# Reading the interface between a minibinder and a glutathione transferase

The target was a glutathione transferase from rosids, possibly a single domain of the protein: MAVLELWKEVEAHQFDSPSSKIAWEAFYKPFFGMVTDSAAVEENEGKLAKVLDVYEARLTQSKYLASDCFTLADLHHLPNIQCLLATPAKKLIDSRPHVCAWVKEITARPAWSKVLAMQKQ

The starting design was a minibinder of 63 residues: MSMPDVDELSDEELDRELERLLDEYRANNPPPAPISDDDFLVIGLFYLSRHIRRFKRRARRLQ

Backbone model:
């Protein structure tokens, strides 16, 4: 109970802000024909790196963020992570072995592939 | 597995329905319970749809 709520709060208050700002600037703006603010991307990559350092340490002790199994705490990360993988911020994931493995695991789940396919319709 | 027609929901209806789905899920699946593929599919679709709509709205306001 407490561990799940902790990692849901970490996502909501620490991961979401820098990841969504990068998604906006580097993924969505180009899609909408708008110009990326490179300074905002760089600033939020710095903030995201600090968050991912905390995740890297946690994921040495646990296969998923809140538990040994996939939970809502992991699921809540997927929309922003999917965007990040299509931006230069992917380097922040790739450089952290346990974060990288976690991201590969949760994005490879068949249910997530189905969600992505249904949304593209 | 029954998928709601998410594309027909207004932004407000989507937010309300997602909140109801999460409340129902938590009531029926006390932690630590693994999330089923069926629940993942429904909840994941709502999360992704809400995410995309938030950025589309932001783009509309700036254009």

The site was mostly helical. The binder's second helix ran from a hydrophobic patch around target Phe70, Leu75, Trp112 and Val115 to an aromatic patch formed by target Trp24, Tyr28 and Phe32. Its first helix touched target Leu72, and the connecting loop passed target Cys69.

All structures here were predicted, and every binding outcome was inferred from them rather than measured. Each variant was compared with its parent, the best design up to that point.

## 1. Phenylalanine 40 to tyrosine

Binder Phe40, early in the second helix, sat among target Phe70, Leu75, Leu78, Arg109, Ala111 and Trp112. Per the model, mutating it to tyrosine probably impaired recognition of the target.

Tyrosine kept those neighbours, but binder Leu41 shifted from target Val115 and Met118 to Ala111, and binder Leu45 also lost Val115. Fitting a hydroxyl into this largely nonpolar pocket may have displaced the helix. The parent was retained.

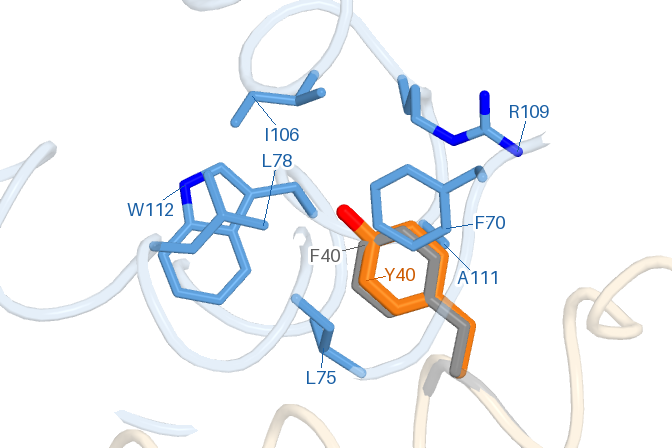
Phenylalanine 40 to tyrosine, with the old side chain gray, the new one orange, and target residues including Phe70, Leu75 and Trp112 blue. Each close-up shows one of several predicted models, with close polar atoms joined by dashes; some don't hold up in repeat predictions, and the text doesn't count them.

## 2. Alanine 59 to leucine

Binder Ala59, late in the second helix, lay against target Trp24 and Phe32. With leucine there, engagement with the target was predicted to be preserved.

Leucine touched only Phe32, and contacts elsewhere disappeared, including that of binder Leu62 with target Met34. The added bulk apparently rearranged the packing without improving it, and alanine stayed.

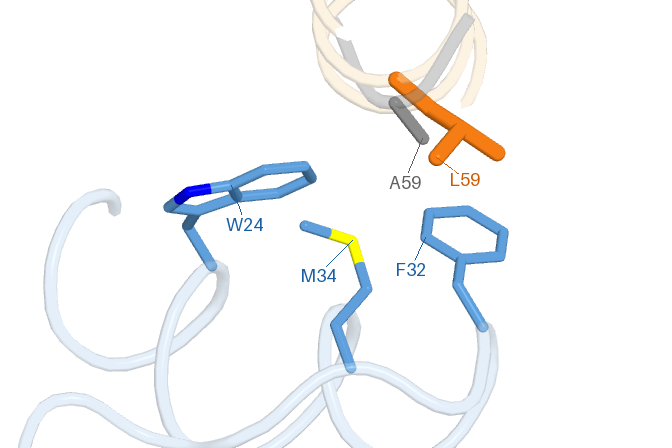
Alanine 59 to leucine, beside target Trp24, Phe32 and Met34.

## 3. Leucine 62 to methionine

Binder Leu62, at the end of the second helix, touched target Trp24 and Met34. After mutation to methionine, the modelled complex held together about as well as before.

Methionine kept both partners, suggesting that either hydrophobic side chain could serve, although the binder lost some distant packing on target Leu72 and Leu75. The mutation was not carried forward.

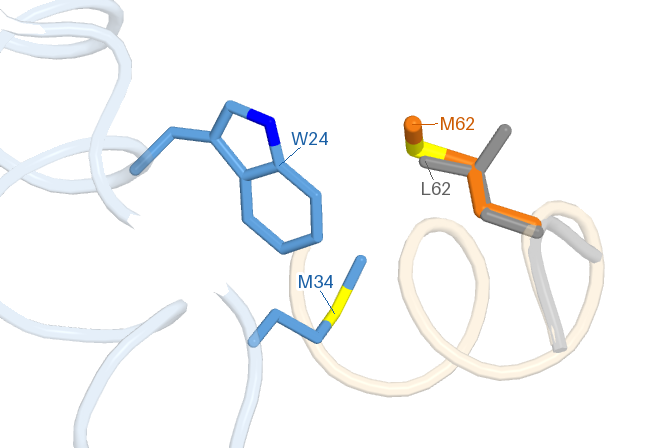
Leucine 62 to methionine, with target Trp24 and Met34.

## 4. Phenylalanine 55 to histidine

Binder Phe55, in the second helix, rested against target Ser20, Trp24 and Tyr28. According to the model, histidine here probably enhanced recognition.

The smaller ring kept Trp24 and Tyr28 but left Ser20, while binder Ile35 gained a backbone-to-backbone hydrogen bond with target Phe70. A more polar ring may have suited this aromatic patch or let the binder settle differently. This variant became the parent.

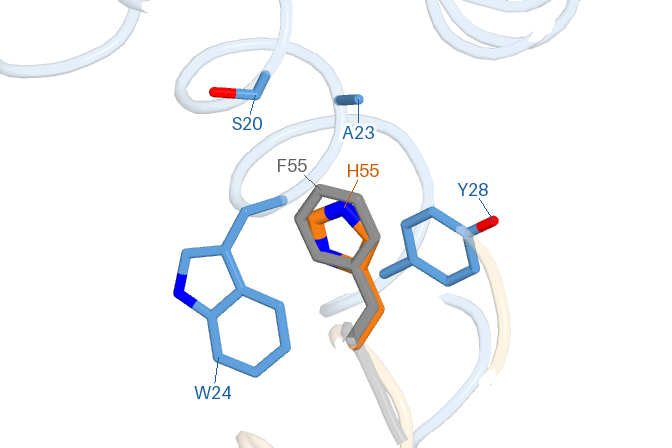
Phenylalanine 55 to histidine, near target Ser20, Trp24 and Tyr28.

## 5. Leucine 45 to valine

In the new parent, Leu45 of the second helix reached target Val115, Met118 and Gln119. If the binder took on valine here, its engagement was expected to be impaired.

Valine reached only Val115. Although still hydrophobic, it was probably too short to cover the same surface. Leucine remained.

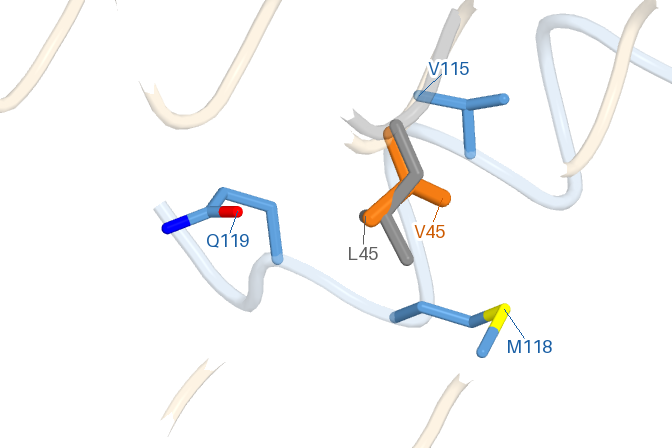
Leucine 45 to valine, facing target Val115, Met118 and Gln119.

## 6. Arginine 58 to lysine

Binder Arg58, in the second helix, leaned on target Trp24. With lysine in its place, the complex was predicted to be about as stable as before.

Lysine also met Trp24, plausibly because both side chains are long and positively charged. Binder His51 exchanged packing against target Asn80 and Cys83 for a hydrogen bond to Asn80. The parent was unchanged.

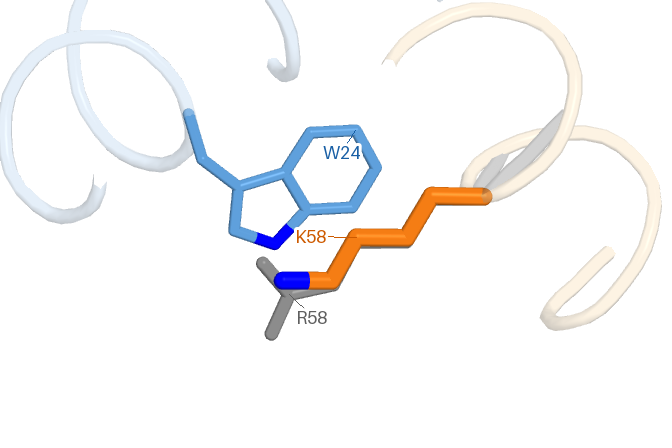
Arginine 58 to lysine, beside target Trp24.

## 7. Leucine 48 to phenylalanine

Binder Leu48, midway along the second helix, was surrounded by target Pro79, Trp112, Val115, Leu116 and Gln119. Per the model, mutation to phenylalanine probably impaired recognition.

The ring kept the same partners, and binder His51 rearranged as in the previous variant, so the contacts alone did not explain the result. A larger, flat side chain may have fitted this pocket less comfortably. Leucine was kept.

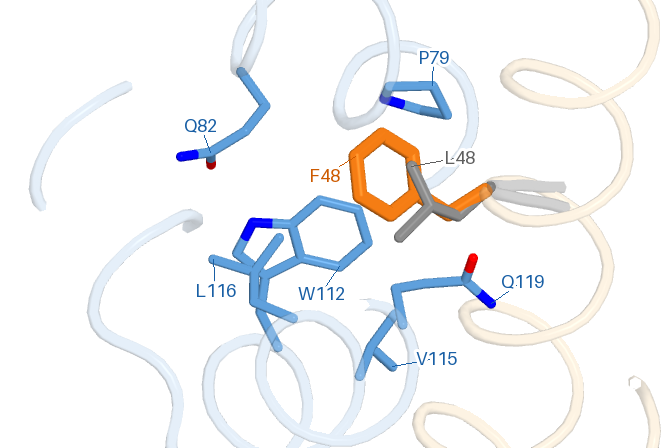
Leucine 48 to phenylalanine, among target Pro79, Trp112, Val115, Leu116 and Gln119.

## 8. Proline 34 to tyrosine

Binder Pro34, in the connecting loop, lay against target Cys69. If the binder took on tyrosine here, the model suggested, engagement would likely suffer.

Tyrosine only grazed target Cys69 and Phe70, and binder Pro31 lost contact with target Leu4. The bulky ring perhaps kept the loop from lying snugly against the target. The variant was set aside.

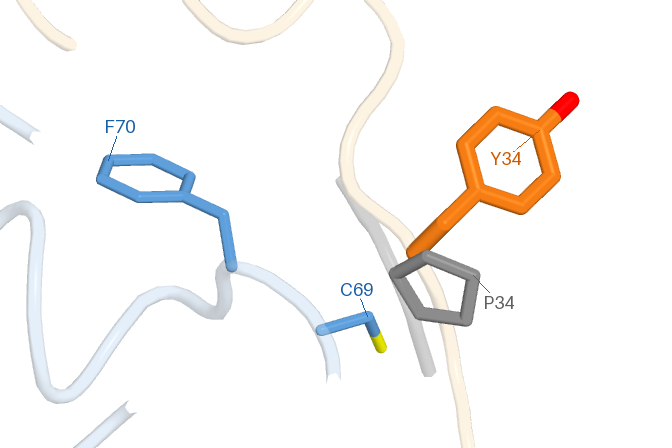
Proline 34 to tyrosine, near target Cys69 and Phe70.

## 9. Proline 34 to glutamate

The same loop proline, in contact with target Cys69, was next mutated to glutamate. Owing to this mutation, the complex was predicted to strengthen.

Glutamate still touched Cys69, and no new contact accounted for the gain. A flexible, unbranched side chain may have suited this spot better than the ring of proline or tyrosine. This variant, carrying Glu34 and His55, became the parent.

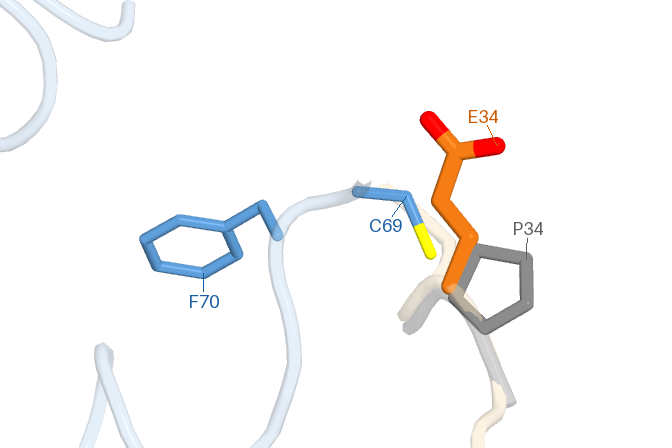
Proline 34 to glutamate, near target Cys69 and Phe70.

## 10. Isoleucine 43 to glutamine

Binder Ile43, in the second helix, nestled against target Leu72 and Leu75. By the model's estimate, glutamine here probably impaired recognition severely.

Glutamine kept Leu72 but lost Leu75. Binder Leu22 and Tyr25 came away from target Leu72, and binder Met3 from target Met118, although binder Ile35 picked up Leu72. A polar amide likely disrupted a hydrophobic cluster involving both binder helices. Isoleucine stayed.

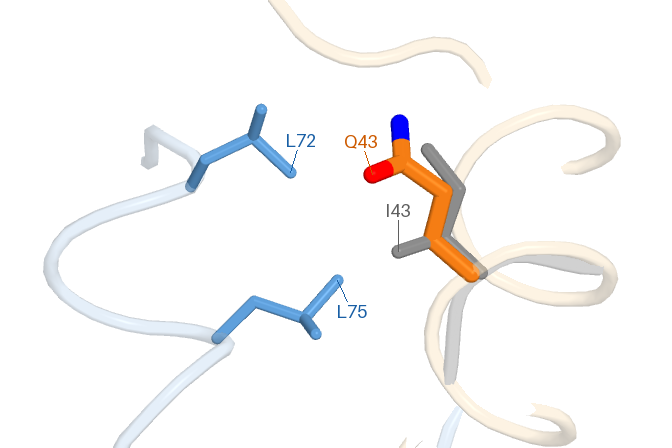
Isoleucine 43 to glutamine, with target Leu72 and Leu75.

## 11. Proline 31 to valine

Binder Pro31, in the connecting loop, touched target Leu4. If the binder took on valine, its engagement was expected to be preserved.

Valine found no consistent partner on the target, while binder Glu34 formed a salt bridge with target Arg109. These changes may have cancelled, or neither mattered much. The parent was retained.

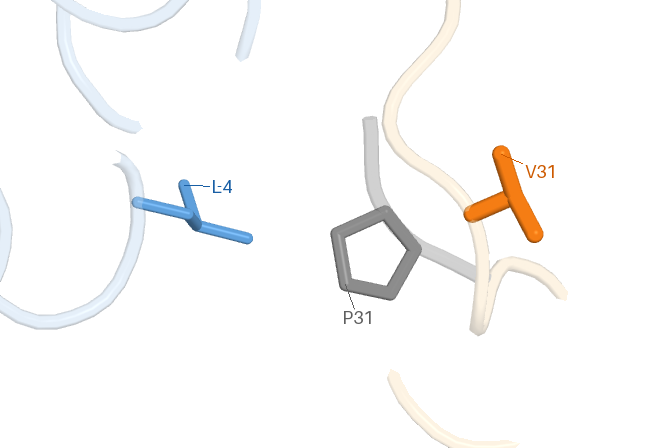
Proline 31 to valine, with target Leu4.

## 12. Aspartate 37 to phenylalanine

Binder Asp37, at the start of the second helix, only brushed target Ala111. After mutation to phenylalanine, the computed strength of the complex stayed much the same.

The ring rested on target Pro110 and Ala111, and binder Gln63 reached target Met34. Such peripheral contacts perhaps buried too little surface to help. The mutation was not adopted.

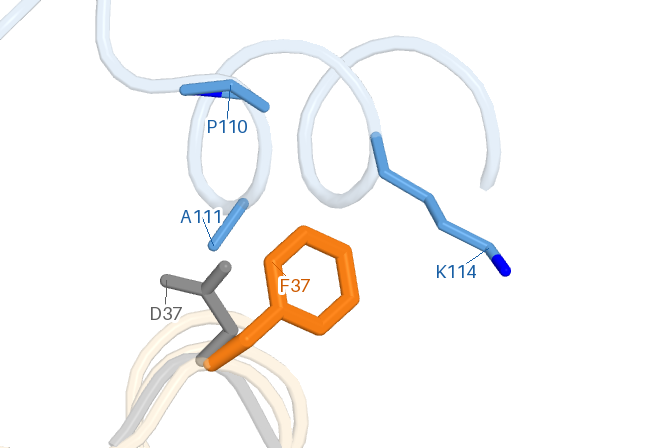
Aspartate 37 to phenylalanine, near target Pro110, Ala111 and Lys114.

## 13. Serine 49 to asparagine

Binder Ser49, in the second helix, formed a hydrogen bond with target Gln119. Per the model, asparagine here probably left recognition intact.

Asparagine bonded to the same partner, so its amide apparently stood in for the hydroxyl. Serine remained in the parent.

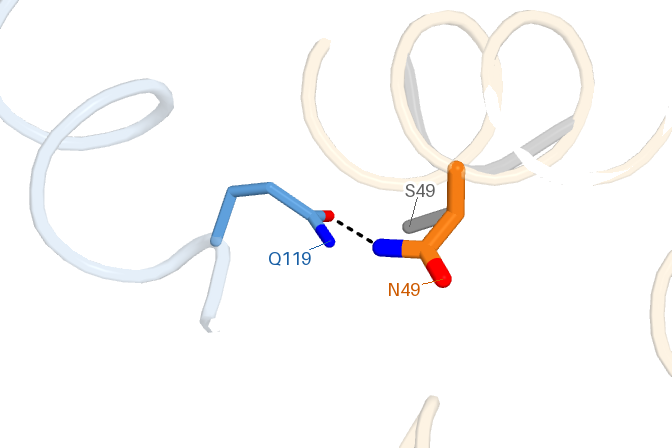
Serine 49 to asparagine, beside target Gln119.

## 14. Lysine 56 to serine

Binder Lys56, in the second helix, lay against target Phe32. With serine substituted, engagement was predicted to hold steady.

Serine scarcely reached Phe32, suggesting that this contact had contributed little. Elsewhere, binder Gln63 gained target Met34 and binder Leu45 lost target Val115. Lysine was kept.

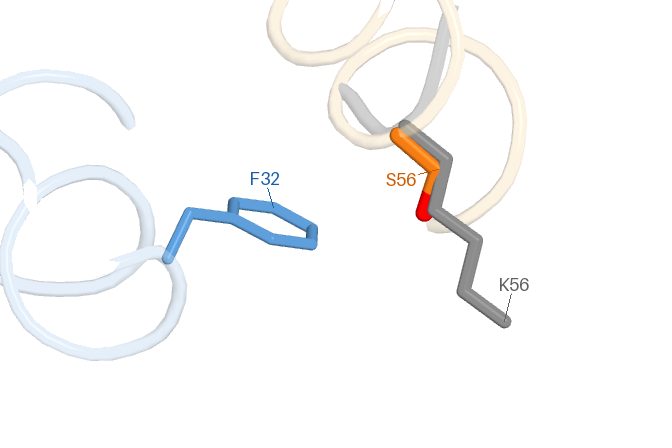
Lysine 56 to serine, with target Phe32.

## 15. Glutamate 34 to methionine

Binder Glu34, the loop residue touching target Cys69, was mutated to methionine. The modelled complex remained about as strong as before.

Methionine kept the Cys69 contact. Because an uncharged residue matched glutamate, the earlier gain probably owed more to flexibility or shape than to charge. Glutamate stayed.

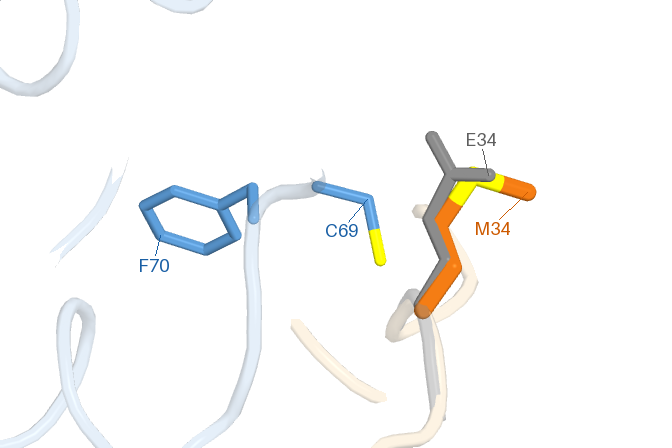
Glutamate 34 to methionine, near target Cys69 and Phe70.

## 16. Arginine 58 to lysine, alongside glutamate 34

Binder Arg58, still against target Trp24 in the second helix, was again mutated to lysine, now in the parent carrying Glu34. According to the model, this probably left recognition intact.

Lysine retained Trp24, and binder His51 again traded packing on target Asn80 and Cys83 for a hydrogen bond to Asn80. This swap seemed independent of the loop mutation, and it was not adopted.

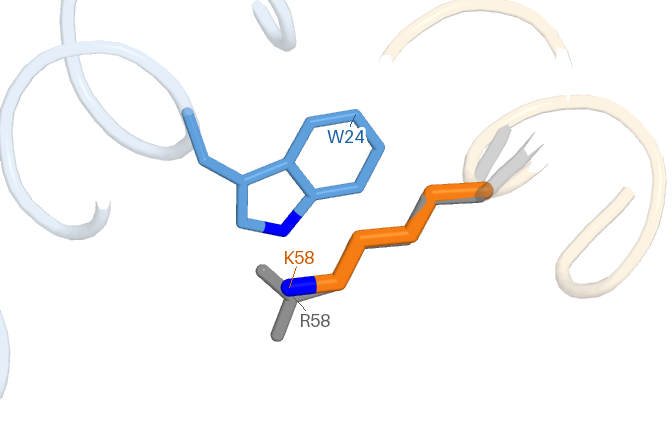
Arginine 58 to lysine, shown with target Trp24.

## The resulting design and what the target favored

The best design combined phenylalanine 55 to histidine with proline 34 to glutamate, and was predicted to bind better than the starting design.

Its sequence was: MSMPDVDELSDEELDRELERLLDEYRANNPPPAEISDDDFLVIGLFYLSRHIRRHKRRARRLQ

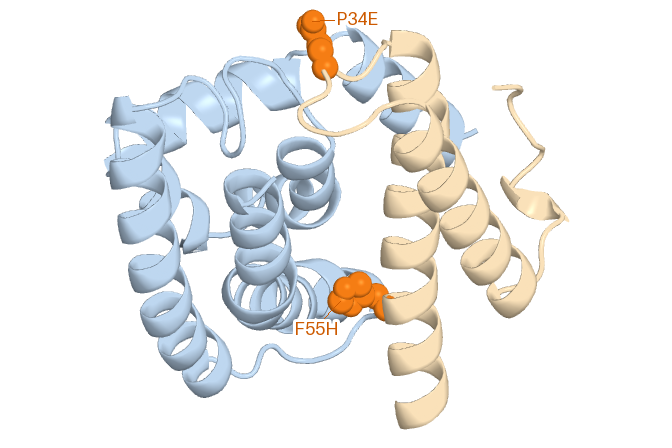
The whole final complex, with the target pale blue, the binder pale orange, and binder Glu34 and His55 as orange spheres.

The predictions favored a closely fitted hydrophobic face on the binder's second helix. Binder Phe40 filled the pocket by target Phe70 and Trp112, Ile43 covered target Leu72 and Leu75, Leu45 reached target Val115 and Met118, and Leu48 sat by target Pro79 and Trp112. The change most to be avoided was a polar side chain like glutamine at 43. An added hydroxyl at 40, a shorter side chain at 45 and an aromatic ring at 48 were also disfavored.

Beyond that core, the predictions preferred histidine to phenylalanine at binder position 55, against target Trp24 and Tyr28. At loop position 34, they preferred flexible glutamate or methionine to proline, with tyrosine poorer still. Binder positions 31, 37, 49, 56, 58, 59 and 62 tolerated the substitutions tried, but extra hydrophobic bulk at 37 or 59 brought no predicted gain.